# Nanobody mutations against a HigA family antidote protein

The binder covers a surface formed by the target's N-terminal loop, the helix that follows it, and a later helix with its preceding loop. This surface mixes hydrophobic side chains with charged ones. The target is an addiction module antidote protein of the HigA family from Bacteroidota, possibly a single domain of it, and the binder is a 118-residue nanobody. All structures and outcomes here are computed, and none has been tested in the laboratory.

Target sequence: MTKRLVLHPGLILKEDVLKSNKLTVASAAKLLGVPRIKLLHIVNEKTALTPDLAIRISKVFGGTAAIWLRMQMEYDLQVALANFEEEGVTLKEFEFS

Starting nanobody: QVQLVESGGGLVQPGGSLRLSCVDSRSISRFSAMNWYRQAPGKERELVAALFGKSITDYADSVKGRFTISRDNAKNTVYLQMRDLKPEDTAVYYCNLEDYDDPDYNPWGQGTQVTVSS

The predicted pose of the binder on its target:
Amino acid sequence: MTKRLVLHPGLILKEDVLKSNKLTVASAAKLLGVPRIKLLHIVNEKTALTPDLAIRISKVFGGTAAIWLRMQMEYDLQVALANFEEEGVTLKEFEFS
Amino acid sequence: QVQLVESGGGLVQPGGSLRLSCVDSRSISRFSAMNWYRQAPGKERELVAALFGKSITDYADSVKGRFTISRDNAKNTVYLQMRDLKPEDTAVYYCNLEDYDDPDYNPWGQGTQVTVSS
Repeated sequence: MTKRLVLHPGLILKEDVLKSNKLTVASAAKLLGVPRIKLLHIVNEKTALTPDLAIRISKVFGGTAAIWLRMQMEYDLQVALANFEEEGVTLKEFEFS
Repeated sequence: QVQLVESGGGLVQPGGSLRLSCVDSRSISRFSAMNWYRQAPGKERELVAALFGKSITDYADSVKGRFTISRDNAKNTVYLQMRDLKPEDTAVYYCNLEDYDDPDYNPWGQGTQVTVSS
């Protein structure tokens, strides 16, 4: 399987939205109407970007909620796949009739 | 059918430089990654460098400090500047686009050969 670059949406928010527009986490959190600490955890990739936050980000900063959530889903899947491969579990496909 | 077109490969001596180009026939979303992969004979294709959006980059450890990925949006072109080339860099280099705005649009180029020969 070819490795691909898959990024936590928090990194994209930090680099392409906040940093490029000279916004602090505090000021961005005010614009989004969320607690500062909640946004801090997202941009540091400590917690997942939620559907509520994806809606807010799309309305304030652009994109769609679906794009922001797709980035989070792809990131979570990449992490889960790496962990699954490391565990070495063998599963058999269920045969549907 | 839309596809990516690579160019700039060739034969170069160890320590030399090449710049690969990848041209996309359509405008690239701000929610996309442009990737360079390489495949040497008998080996699996591996990610060499990636650029997401404006400035978010990732490099394989084997090329860090020697290769630089960049983009010219006016020309819909992504570059891979390769410096201090080594025989182990010999491979076919492919560019690839991943677009979160259009997940079904995941084109590959045809590849460009890079040969580093002592």

Residues are numbered sequentially along each chain, without an antibody numbering scheme. Mutations are always in the binder, and each candidate is compared with the parent sequence, the best design up to that point.

## 1. A50T

Ala50, in CDR2, rests against target Leu5. With threonine here, the modelled interface is essentially unchanged, and the parent sequence is kept. Thr50 retains the leucine contact, suggesting room for a slightly larger side chain. Binder Lys54 and Ser55 gain hydrogen bonds to target Asp16, without net benefit.

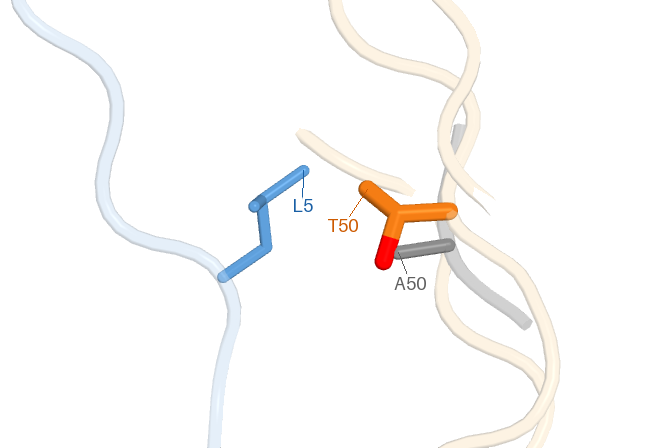
A50T beside target Leu5, with the old side chain in gray, the new one in orange and target residues in blue. In every panel, a dashed line is a polar contact in that particular model; some don't hold up in repeat predictions, and the text doesn't count them.

## 2. F52L + Y100K

Phe52 in CDR2 lies against target Leu7 and Ile12, while Tyr100 in CDR3 contacts target Met71 and Glu74. The pair of mutations is strongly disfavored by the calculation. No reliable binding mode emerges, so new contacts cannot be assigned. Losing flat aromatic surface from both loops is a plausible cause, though the individual effects cannot be separated.

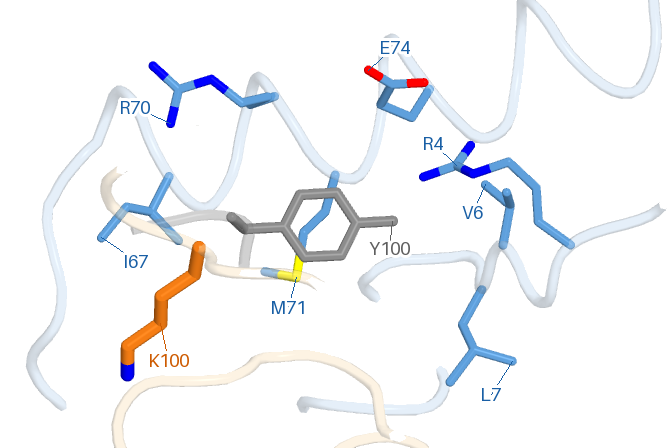
Y100K overlaid on the parent's pose, near target Arg4, Arg70, Met71 and Glu74.

## 3. G53Y

Gly53, in CDR2, only grazes target Asp16. The tyrosine candidate underperforms in silico and cannot be placed on the target with confidence. A large ring may crowd this spot, or the loop may need the backbone freedom of glycine.

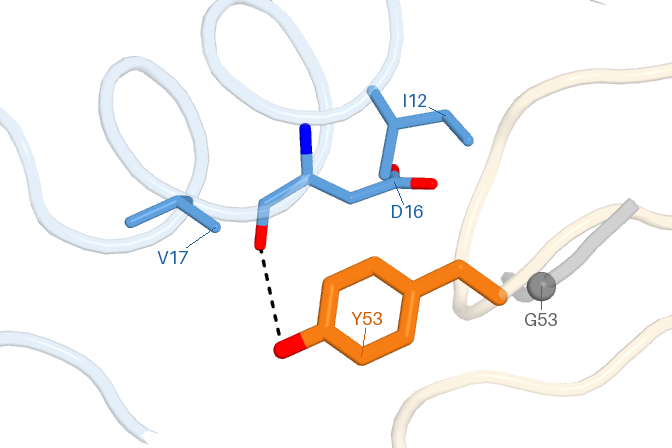
G53Y with target Ile12, Asp16 and Val17.

## 4. F52W + Y100H

Phe52, which covers target Leu7 and Ile12, becomes a larger aromatic residue, and Tyr100, beside target Met71 and Glu74, becomes a smaller, more polar one. The modelled interface deteriorates sharply, leaving the binder's position uncertain. Keeping rings at both sites is not enough. Their size and polarity may matter too, but either mutation could be responsible.

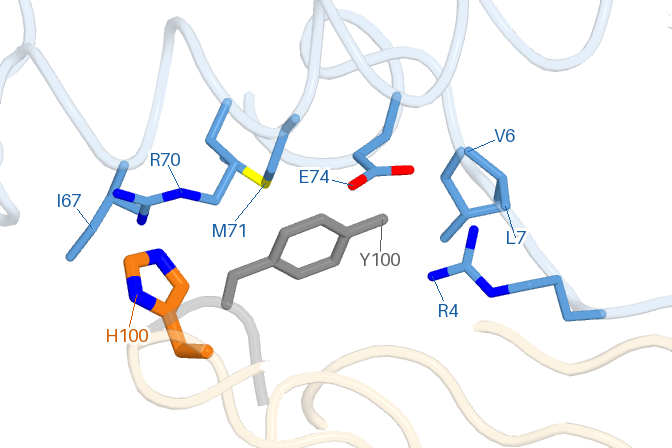
Y100H superimposed on the parent's pose, with target Arg4, Arg70, Met71 and Glu74.

## 5. R30I + E98N

Arg30 in CDR1 makes marginal contact with target Phe61, Gly62 and Gly63, and Glu98 in CDR3 forms a salt bridge with target Arg4. This candidate is favored by the calculation and becomes the parent sequence.

Ile30 settles against target Asp16, while Asn98 hardly reaches Arg4. Binder Lys54 also meets Asp16, and the backbones of Lys54 and Ser55 hydrogen-bond to it. A closer fit around this aspartate may outweigh the lost salt bridge, although similar bonds brought no gain with A50T. Neither mutation can be credited alone.

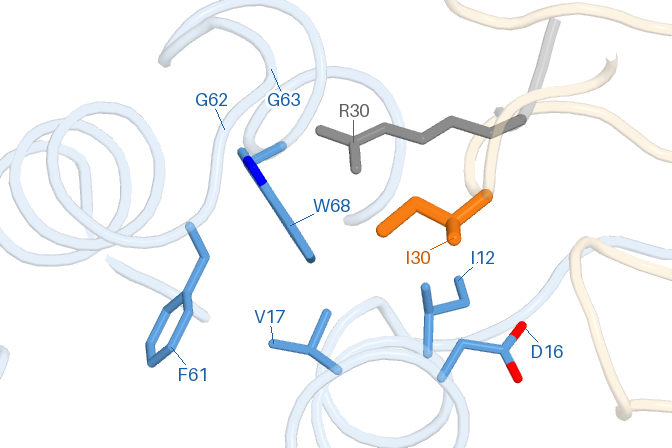
R30I among target Asp16, Phe61, Gly62 and Gly63.

## 6. F52E + Y100S

Phe52 still contacts target Leu7 and Ile12. Tyr100 now lies along target Arg70, Met71 and Glu74 and hydrogen-bonds to the glutamate. Replacing both is expected to hurt severely, and no dependable pose is found. A carboxylate is probably a poor partner for the hydrophobic pair, and serine has little of tyrosine's reach, but their shares of the loss are unknown.

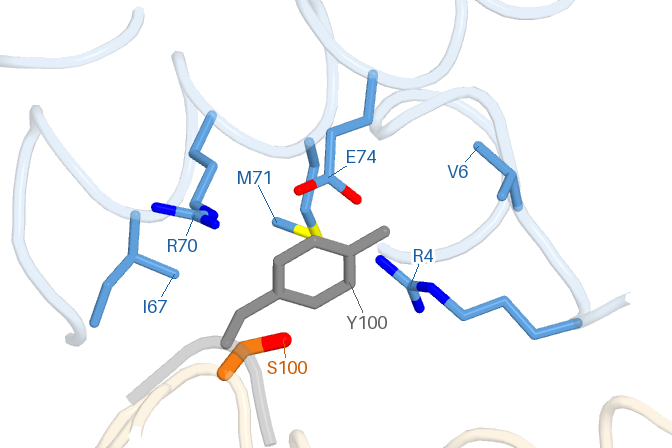
Y100S laid onto the parent's pose, beside target Arg70, Met71 and Glu74.

## 7. D101E

In the parent sequence, Asp101 of CDR3 only brushes target Ile67. Glutamate outperforms it in silico and is carried forward. Glu101 makes fuller contact with the isoleucine. The charge is the same, so the likely benefit is the extra methylene group, which adds reach and nonpolar surface.

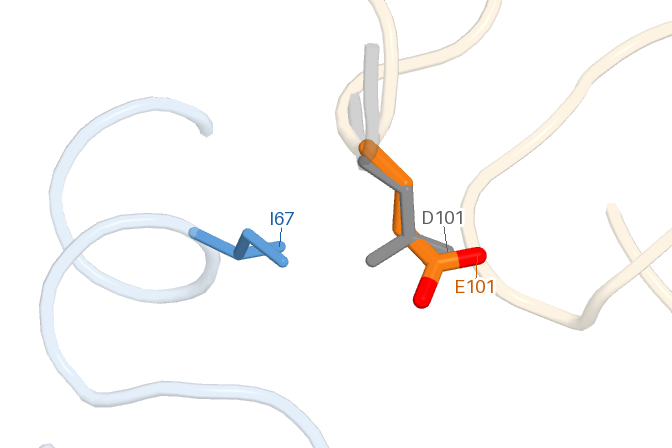
D101E next to target Ile67.

## 8. D58G

Asp58, in CDR2, sits against target Leu5. With glycine in its place the modelled interface improves, and the mutation joins the parent sequence. Gly58 has almost no contact with the leucine, so added packing does not explain the gain. Removing a carboxylate from beside a hydrophobic residue may relieve the cost of shielding that charge from water.

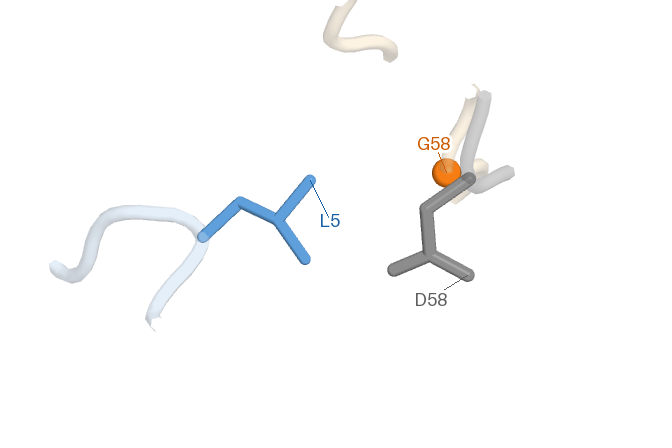
D58G next to target Leu5.

## 9. Y100R

Tyr100 now hydrogen-bonds to target Arg4 and Glu74, bonds through its backbone to target Arg70, and lies against Arg70, Met71 and Glu74. The calculation heavily disfavors arginine here.

Arg100 keeps the backbone bond and the Met71 contact and forms a salt bridge with Glu74, while binder Asn98 picks up a hydrogen bond to Arg4. The ring's broader packing and its own link to Arg4 are lost. Placing a positive charge near target Arg4 and Arg70 may also offset the attraction to Glu74.

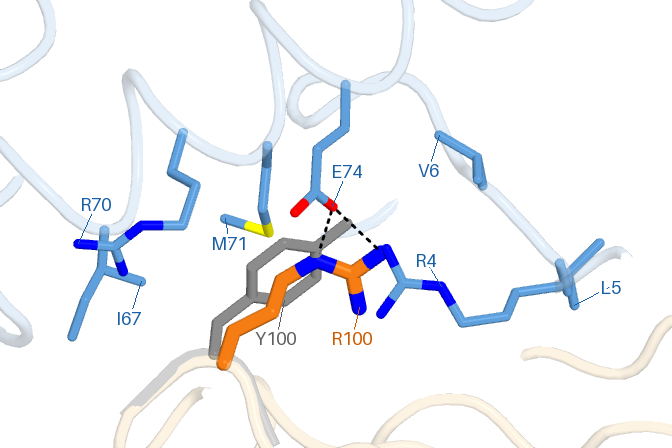
Y100R with target Arg4, Arg70, Met71 and Glu74.

## 10. F31Y

Phe31, in CDR1, nestles among target Gly63, Ile67, Trp68 and Met71. Adding a hydroxyl to its ring is expected to hurt. Tyr31 nevertheless retains these contacts and hydrogen-bonds to the backbone of target Gly62 and Gly63. Elsewhere, binder Lys54 bonds to target Ser20, and binder Pro103 meets target Arg70. The contacts do not explain the decline, though burying a polar group here may cost more than its bonds return.

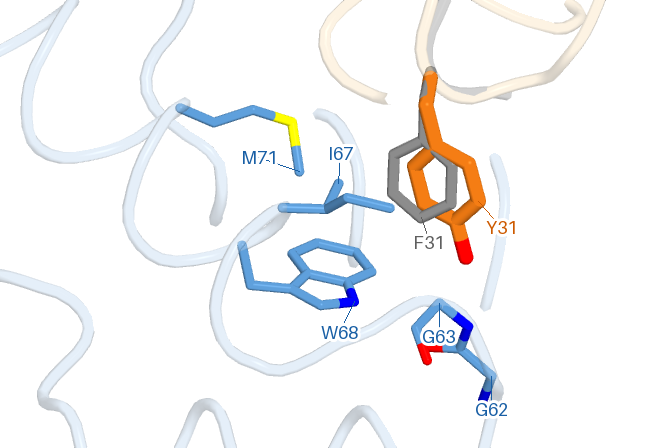
F31Y with target Gly62, Gly63, Ile67, Trp68 and Met71.

## 11. F31L + G53I

This candidate alters both Phe31, seated against target Gly63, Ile67, Trp68 and Met71, and Gly53, at the edge of target Asp16. It underperforms by a wide margin in silico and yields no trustworthy pose. Leucine may fill the ring's site poorly, and isoleucine may be hard to accommodate at position 53, as tyrosine seemed to be. Either or both could contribute.

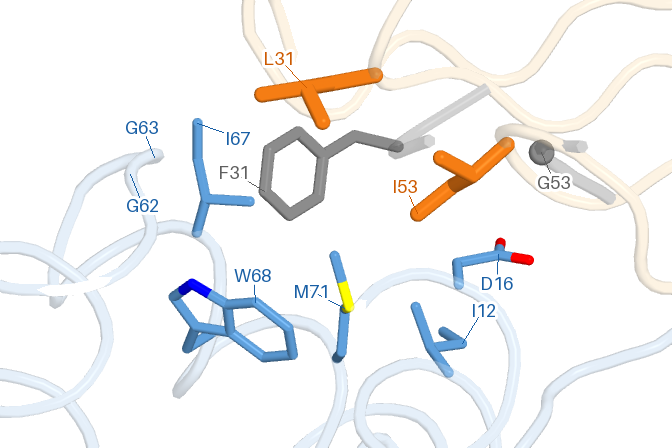
F31L + G53I near target Asp16, Ile67, Trp68 and Met71.

## 12. S55T

Ser55, in CDR2, hydrogen-bonds to target Asp16 through both its backbone and its side chain. The calculation rates threonine about equally, so serine stays. Thr55 preserves these bonds, probably because it offers the same hydroxyl, and its extra methyl group finds no new partner.

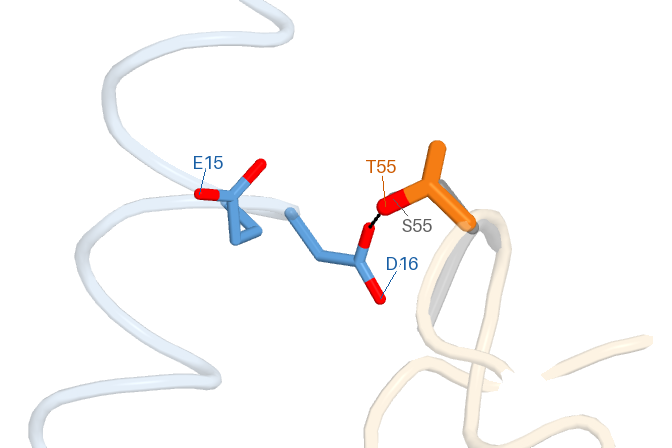
S55T beside target Glu15 and Asp16.

## 13. K54Y + N98E

Lys54 in CDR2 leans on target Asp16 and bonds to it through the backbone, while Asn98 is scarcely in contact with target Arg4. The candidate performs on a par with the parent sequence in silico and is not adopted.

Tyr54 keeps both kinds of contact with Asp16, as a backbone bond needs no particular side chain. Glu98 packs against Arg4 and restores the salt bridge, but binder Tyr100 loses its hydrogen bond to that arginine. One interaction may simply replace the other, although opposing effects of the two mutations cannot be excluded.

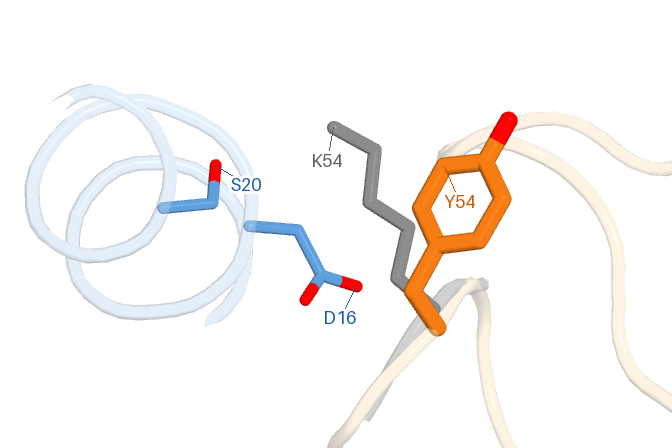
K54Y with target Asp16 and Ser20.

## 14. Y100A

Alanine removes the ring and hydroxyl of Tyr100, which engages target Arg4, Arg70, Met71 and Glu74. The modelled interface deteriorates, though less than with arginine. Ala100 retains only the backbone bond to Arg70 and contact with Met71. Binder Leu47 loses touch with Arg4, while binder Phe52 gains target Leu5. Both single substitutions point to the value of the tyrosine side chain, and alanine may cost less because it introduces no charge.

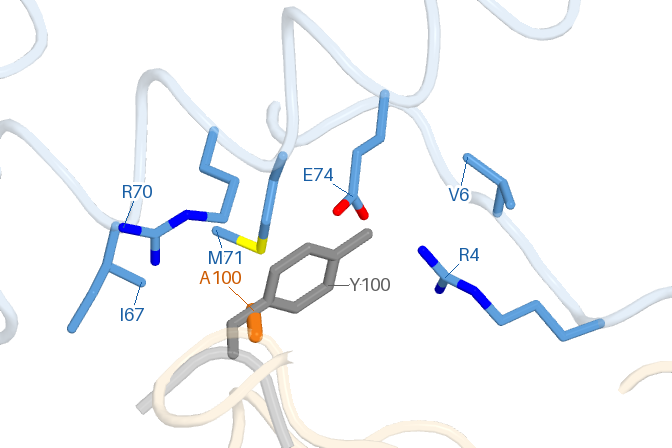
Y100A with target Arg4, Arg70, Met71 and Glu74.

## 15. F31V

A short, branched side chain replaces Phe31, which spans target Gly63, Ile67, Trp68 and Met71. This is expected to hurt substantially. Val31 reaches only Ile67. The binder also loses the Ile30 contact with target Asp16 and the Tyr100 bond to target Arg4. New contacts from binder Phe52 to target Met71 and from binder Pro103 to target Arg70 do not compensate. The ring probably both fills its site and helps position the neighboring loops.

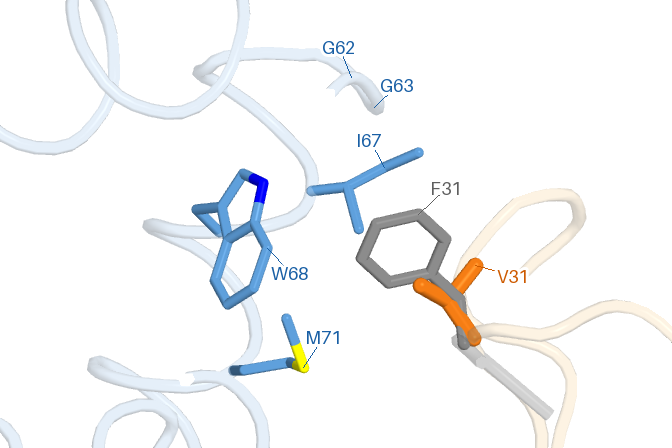
F31V with target Gly63, Ile67, Trp68 and Met71.

## 16. F31L + I56V

Phe31 contacts target Gly63, Ile67, Trp68 and Met71, and Ile56 in CDR2 covers target Leu7, Leu11, Ile12 and Glu15. Together, the mutations are strongly disfavored by the calculation. Val56 keeps all of isoleucine's partners, and binder Lys54 gains a hydrogen bond to target Ser20, but Leu31 holds only Ile67. The resemblance to F31V suggests that losing the ring is the main cause, although I56V is not tested alone.

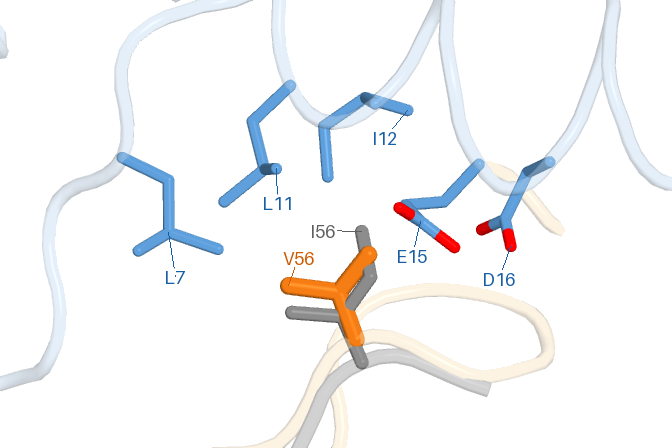
I56V against target Leu7, Leu11, Ile12 and Glu15.

## Final design and target preferences

The best design is candidate 8, carrying R30I + D58G + E98N + D101E. It far outperforms the starting nanobody in silico, and its interface is predicted with moderate confidence.

Final nanobody: QVQLVESGGGLVQPGGSLRLSCVDSRSISIFSAMNWYRQAPGKERELVAALFGKSITGYADSVKGRFTISRDNAKNTVYLQMRDLKPEDTAVYYCNLNDYEDPDYNPWGQGTQVTVSS

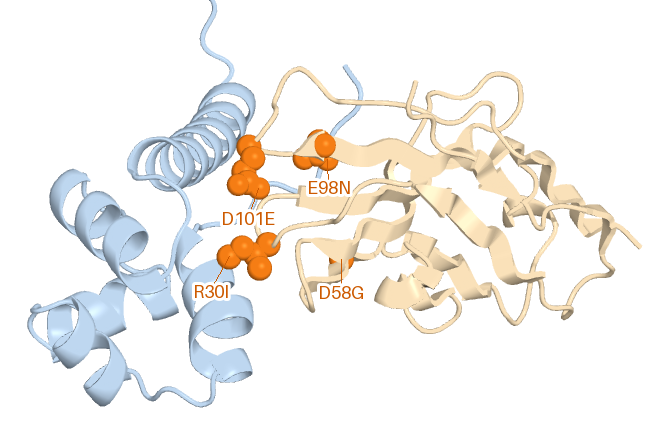
The final complex, with the target in pale blue, the binder in pale orange and side chains that differ from the start as orange spheres.

The predictions favor an interface built around aromatic residues. Binder position 31 prefers phenylalanine against target Ile67, Trp68 and Met71, and position 100 prefers tyrosine, which combines packing with hydrogen bonds to target Arg4 and Glu74. Binder Phe52 and Ile56 cover the hydrophobic patch around target Leu7 and Ile12, while framework Tyr37 and Leu47 hold the target's N-terminal loop. The case for these last four rests mainly on contacts, since none is mutated alone.

Around this core, the calculation favors glutamate at 101 to reach target Ile67, and glycine over aspartate at 58 beside target Leu5. Ile30 and Asn98 are favored as a pair. Target Asp16 is met by the backbone of binder residues 54 and 55, with either serine or threonine supplying a hydroxyl at 55.

The changes predicted to be worth avoiding are a smaller aliphatic residue or an added hydroxyl at 31, arginine or alanine at 100, bulk at 53, and replacing Phe52 and Tyr100 together. On this surface, an extra hydrogen bond or salt bridge does not by itself make a better modelled interface.